# A minibinder against a periplasmic heavy metal sensor

The target is a periplasmic heavy metal sensor from Rhizobium, possibly a single domain of it: MKSLSEPDVDELTRGGGWGFAKPAELNGYPGPSHVLQMKDRLGLTDDQLLKVQEAFDLMQARASEEGKVFVEIERKLDAAFRSRAITESELRDLVATAEASRSRLRFIHLAAHLEVTQLLDAGQIAAYGKERGYSK

The starting design is an 82-residue minibinder: NQGPIEGETAEEFQRRRQYHIKLFFVEAGKLREELGVELSTEANMIIWRKIALRANSLSEEELRAFIREAILEYIRRNPEYQ

Predicted structure:
Amino acid sequence: MKSLSEPDVDELTRGGGWGFAKPAELNGYPGPSHVLQMKDRLGLTDDQLLKVQEAFDLMQARASEEGKVFVEIERKLDAAFRSRAITESELRDLVATAEASRSRLRFIHLAAHLEVTQLLDAGQIAAYGKERGYSK
Amino acid sequence: NQGPIEGETAEEFQRRRQYHIKLFFVEAGKLREELGVELSTEANMIIWRKIALRANSLSEEELRAFIREAILEYIRRNPEYQ
């Protein structure tokens, strides 16, 4: 498959963000992965930590399963062009399926940032931005 | 919520937990295609917490059935999915 690199396939299948969460990350909506990584520096309560860990685990599993679906659709699209027999009707269906999967992937990551942000207070969000180098 | 079983390392527990969460989203995906329903992030968390209480005591076949019923019960009880 030529449309996805081996690192792309690896990241998608392990539920990595693949750049989807940038609108949230860069605008003050922390994500679960980095929040867990810096939990002590943010002063998470035990309850916050439990809920953020759960949000991460659910997001990662969901993103991994959808990432595999997306990779498989991209394999089909690559194979259809390699066949040199793709029809417009087939192209329309494959593109629609691929974009539906891509939409779900993007939502999965952004929704996790939205959920995690609701679990943190304003001071913790500010500390996150400082730790990530987004604020001075 | 069920923790590690006797003799299970932390890594083995985390892999088994990840596998159970995977089964949840596999069944949720089937129901999404069958019913056209997309569950919210909050709904997924609520339903998963119910499943996590029973997962260690169920076979895979039983767990899949339990997951499916838990999702359907949630949909039935929440008018936004009607």

The site is a helical surface where target Leu58 and Ala61 lie among charged residues, including Glu54, Asp57, Arg62, Glu65, Arg104 and Glu115. The binder meets it with two helices and the loop between them. All structures and outcomes here are computed, and none comes from an experiment. Each mutant is made from the current lead, the best design so far, and compared with it.

## Helix 1 and the patch around target Leu58

Binder Ile21→Tyr sends computed binding sharply down. In helix 1, the isoleucine rests against target Asp57, Leu58 and Ala61, whereas the mutant cannot be placed reliably on the target. The ring is probably too bulky for this spot.

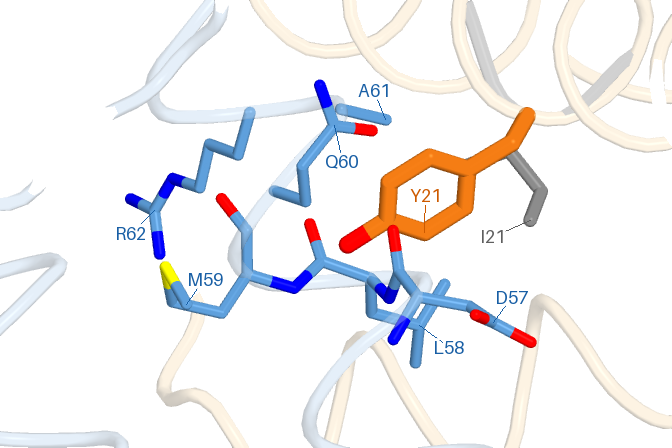
Ile21→Tyr overlaid on the earlier pose near target Asp57, Leu58 and Ala61, with the old side chain gray, the new one orange and target residues blue. In every panel, a dashed line is a polar contact in that particular model; the text counts only contacts that most of the models share.

Phe25→Tyr, one turn along, gives a poorer predicted binder. Phenylalanine lies against target Leu58, Ala61 and Arg62, and tyrosine gives up Ala61. The added hydroxyl may nudge the ring away from that small nonpolar residue.

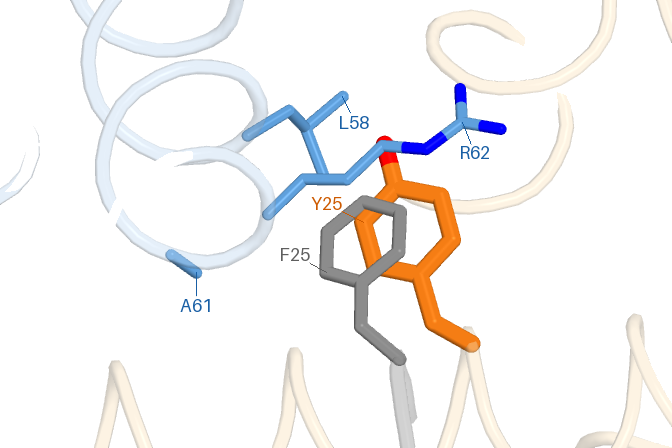
Phe25→Tyr beside target Leu58, Ala61 and Arg62.

Ile21→Leu is predicted to be advantageous and becomes the current lead. Both isomers touch target Asp57, Leu58 and Ala61, so the contacts do not explain the gain. Leucine branches farther from the backbone, which may suit both the helix and the surface.

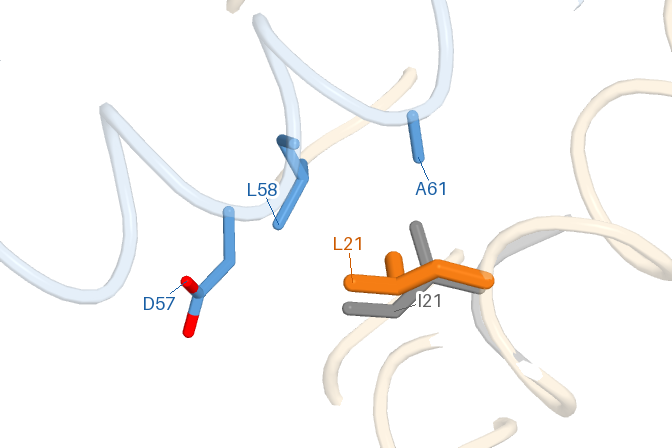
Ile21→Leu beside target Asp57, Leu58 and Ala61.

With Arg32→His, computed binding goes down. In the current lead, this helix 1 arginine forms a salt bridge with target Glu66 and leans on target Arg104 despite their like charges. Histidine holds neither, and binder Glu38 loses its bridge to target Arg62. New hydrogen bonds from binder Gln18 to the target backbone apparently do not compensate.

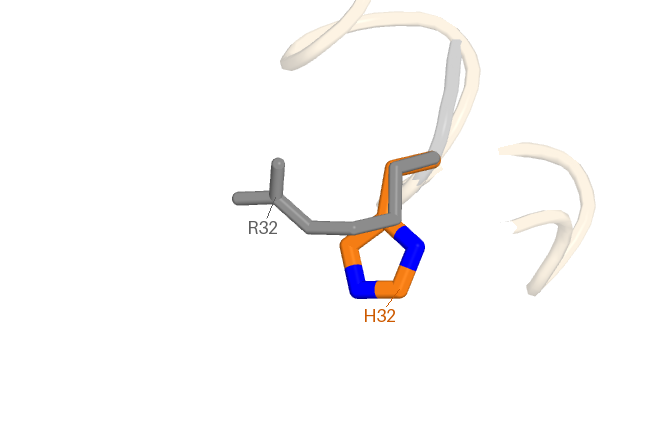
Arg32→His with the old binder overlaid on the new pose and no target residue near enough to draw.

Leu21→Glu together with Phe25→Leu is predicted to be severely damaging. Both original residues cover target Leu58 and Ala61, and the mutant has no dependable placement. A carboxylate beside target Asp57 could be repelled, but this pair does not separate the two effects.

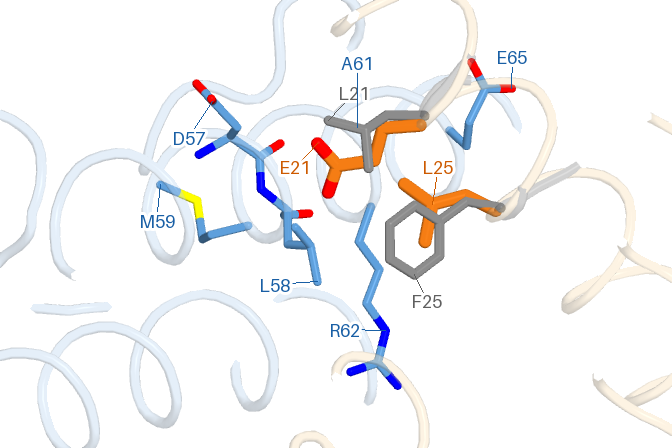
Leu21→Glu and Phe25→Leu overlaid on the earlier pose near target Asp57, Leu58, Ala61, Arg62 and Glu65.

Phe25→Leu alone makes a far poorer predicted binder. Leucine keeps target Ala61 and Arg62 but misses Leu58 and Glu65, both of which the ring reaches in the current lead. Binder Arg32 also loses its partners. Being hydrophobic is apparently not enough at position 25.

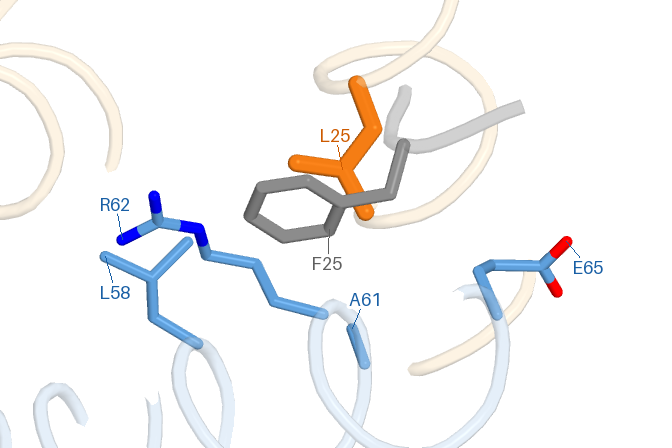
Phe25→Leu beside target Leu58, Ala61, Arg62 and Glu65.

## The flanks, near target Glu54 and Glu65

Met45→Ile, in binder helix 2, is predicted to be tolerated, with no gain, so methionine stays. Methionine lies against target Glu54 and Leu58, while isoleucine only grazes these and Glu115. That packing seems to contribute little.

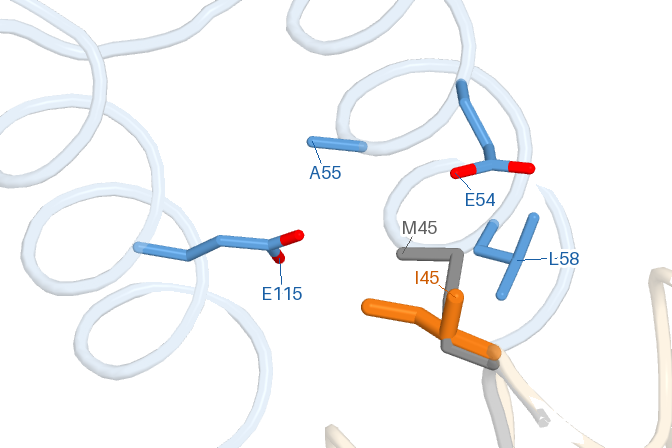
Met45→Ile beside target Glu54, Ala55, Leu58 and Glu115.

Computed binding goes up with Gly29→Ile in helix 1, and the change is carried forward. Glycine has no lasting contact, whereas isoleucine reaches target Glu65 and Val69. Binder Glu38 also gains a salt bridge to target Arg104. The new side chain plausibly buries more surface, and replacing glycine may steady the helix.

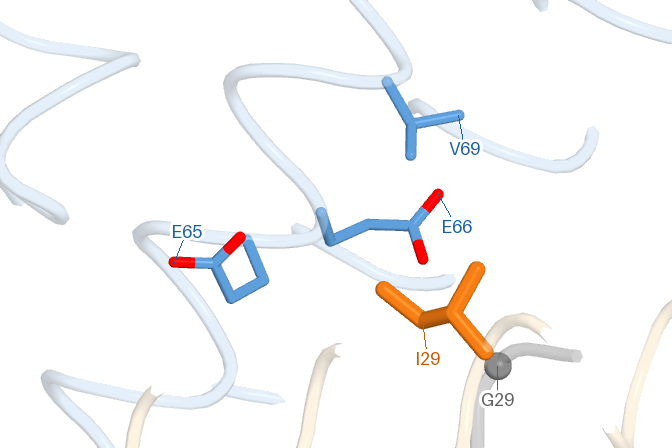
Gly29→Ile beside target Glu65, Glu66 and Val69.

## The loop and helix 2

Glu38→Tyr with Leu39→Gln, both in the binder loop, gives a much poorer predicted binder. Glutamate forms salt bridges with target Arg62 and Arg104. Tyrosine still touches both and hydrogen-bonds to Arg62, but carries no charge. Position 39 keeps its backbone hydrogen bond to Arg62. Lost charge pairing is a likely cost, though the glutamine may also contribute.

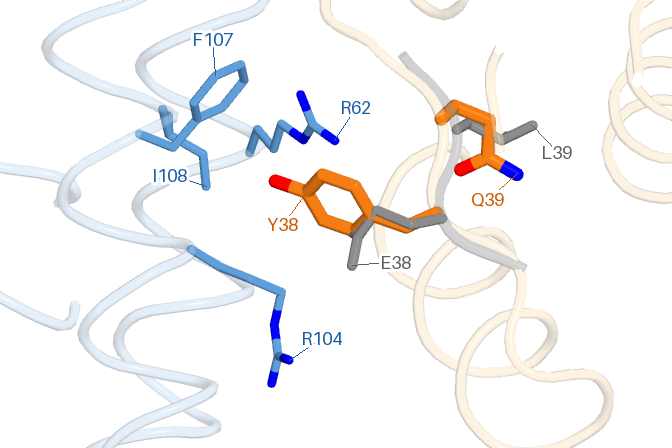
Glu38→Tyr and Leu39→Gln beside target Arg62, Arg104, Phe107 and Ile108.

Glu38→Ile is predicted to be damaging. The bridges to target Arg62 and Arg104 give way to glancing contact, which suggests that this basic patch prefers an acidic partner.

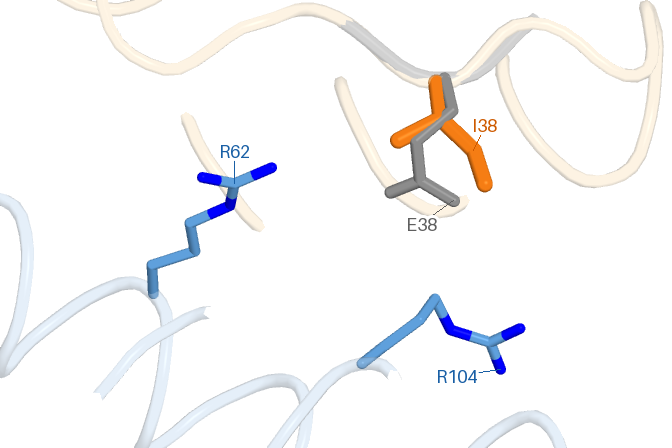
Glu38→Ile beside target Arg62 and Arg104.

Tyr19→His with Met45→Arg yields a better predicted binder, and both changes enter the current lead. Position 19, in helix 1, has no persistent target contact before or after. Arg45 keeps methionine's packing against target Glu54 and Leu58 and adds a salt bridge to target Glu115, while binder Gln14 loses a hydrogen bond to target Asp57. The new bridge is an appealing explanation, but neither change is tested alone.

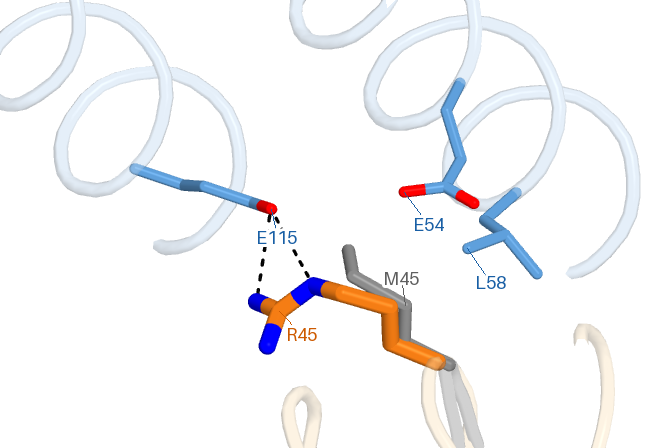
Met45→Arg beside target Glu54, Leu58 and Glu115.

Glu38→Asp leaves computed binding about level, and glutamate is retained. The shorter acid still pairs with target Arg62 but no longer reaches Arg104, so Arg62 appears to be the more important partner.

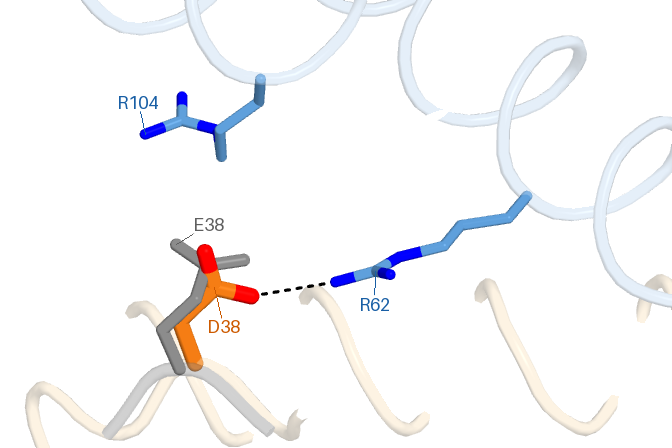
Glu38→Asp beside target Arg62 and Arg104.

After Leu39→Asn, computed binding goes steeply down. Leucine hydrogen-bonds to target Arg62 through its backbone, which asparagine could also do, yet the mutant finds no convincing position on the target. The contacts leave this unexplained; perhaps the leucine side chain holds the loop in shape.

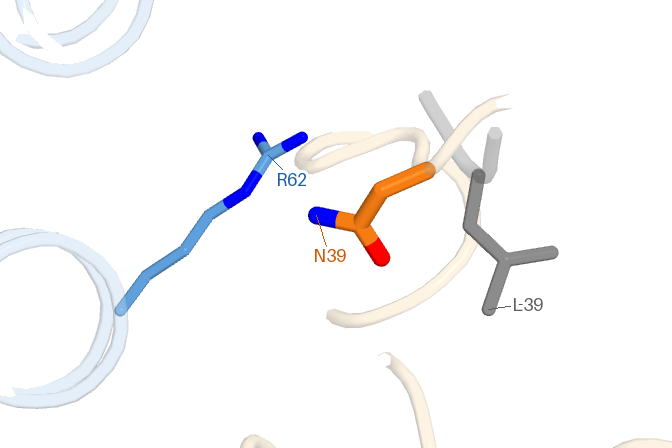
Leu39→Asn overlaid on the earlier pose near target Arg62.

## Around target Arg62, from the loop and both helices

Combining Ile29→Val with Glu38→His makes a poorer predicted binder. Valine only brushes target Glu65 and Val69, where isoleucine sits firmly. Histidine trades the glutamate's salt bridges for a faint touch on target Arg104, and binder Leu21 slips off target Ala61. Either change could be responsible.

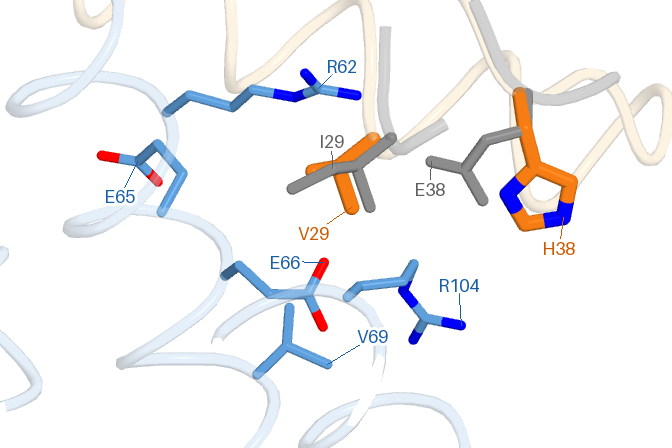
Ile29→Val and Glu38→His beside target Arg62, Glu65, Val69 and Arg104.

Glu38→Arg with Thr41→Pro is predicted to be highly damaging. In the current lead, Glu38 pairs with the target arginines and Thr41 skims target Arg62, Phe107, Ala111 and Glu115. The mutant's placement is uncertain. Charge repulsion and a proline disturbing helix 2 are both plausible causes.

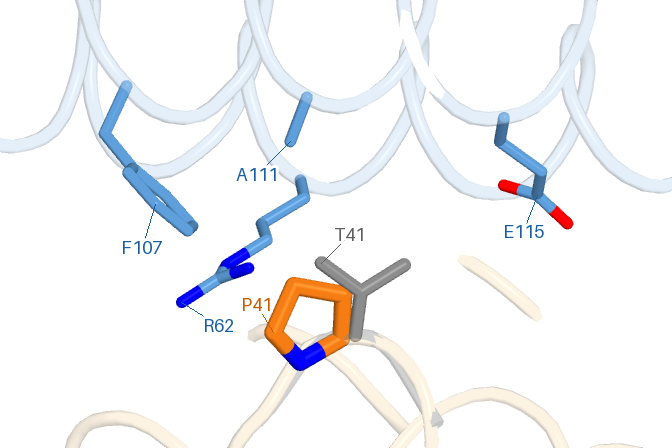
Thr41→Pro overlaid on the earlier pose near target Arg62, Phe107, Ala111 and Glu115.

Computed binding goes far down when Leu21→His accompanies Arg32→Met. Leucine covers target Asp57, Leu58 and Ala61, and arginine bridges to target Glu66, but the mutant gives no trustworthy complex to compare. A polar ring at 21 and the missing charge at 32 may both count.

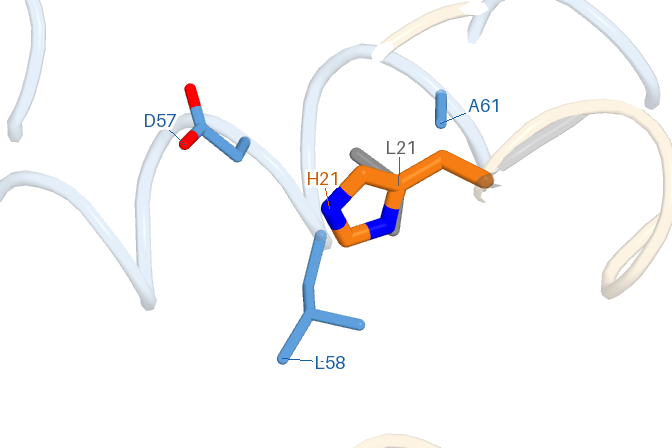
Leu21→His overlaid on the earlier pose near target Asp57, Leu58 and Ala61.

Phe25→Glu produces a poorer predicted binder. Glutamate keeps the ring's contacts with target Ala61, Arg62 and Glu65 but loses Leu58, which binder Phe24 now touches. Binder Leu21 also loses target Ala61, and binder Glu38 its bridge to Arg62. The penalty is milder than leucine's, perhaps because an acid suits nearby Arg62 or because this later lead has more support elsewhere.

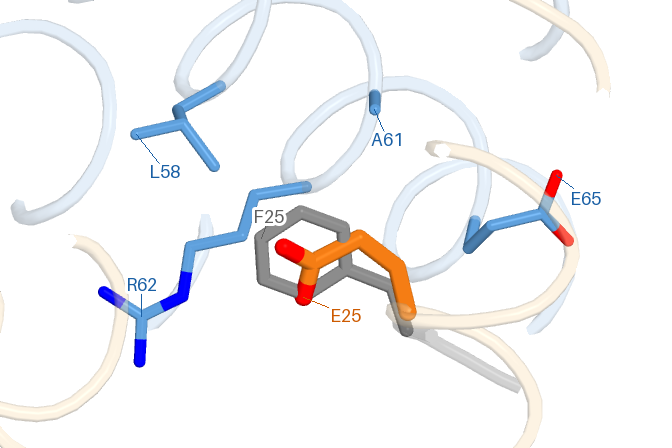
Phe25→Glu beside target Leu58, Ala61, Arg62 and Glu65.

## The whole interface

The best design carries Tyr19→His, Ile21→Leu, Gly29→Ile and Met45→Arg. It is a far better predicted binder than the start, with a confidently modelled interface.

Its sequence is: NQGPIEGETAEEFQRRRQHHLKLFFVEAIKLREELGVELSTEANRIIWRKIALRANSLSEEELRAFIREAILEYIRRNPEYQ

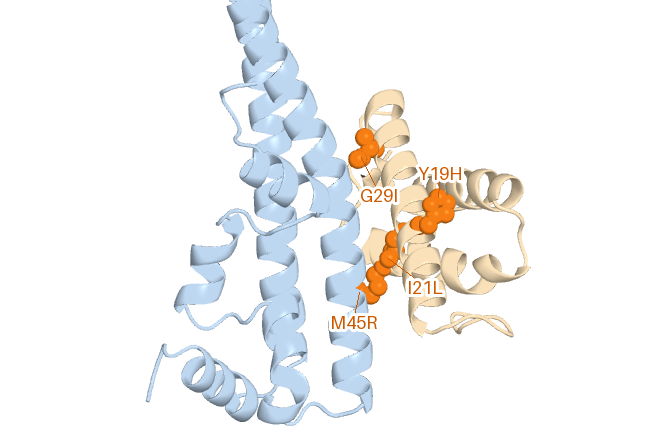
The final complex, with the target pale blue, the binder pale orange and side chains that differ from the start as orange spheres.

The predictions favor a nonpolar stripe along binder helix 1: leucine at 21 and phenylalanine at 25 over target Leu58 and Ala61, and isoleucine at 29 reaching target Glu65 and Val69. Around it they favor complementary charges, with arginine at 32 for target Glu66 and either acid at 38 for target Arg62. Leucine is best kept at 39. Arginine at 45 pairs with target Glu115, though its predicted benefit is seen only alongside binder His19. Binder Arg17, Trp48 and Arg49, never varied, meet target Asp57, Leu58 and Glu54 respectively.

The predictions disfavor tyrosine at 21; tyrosine, leucine or glutamate at 25; histidine at 32; loss of the acid at 38; and asparagine at 39. Even changes that look conservative can be costly on this surface, where shape seems to matter along with chemical class.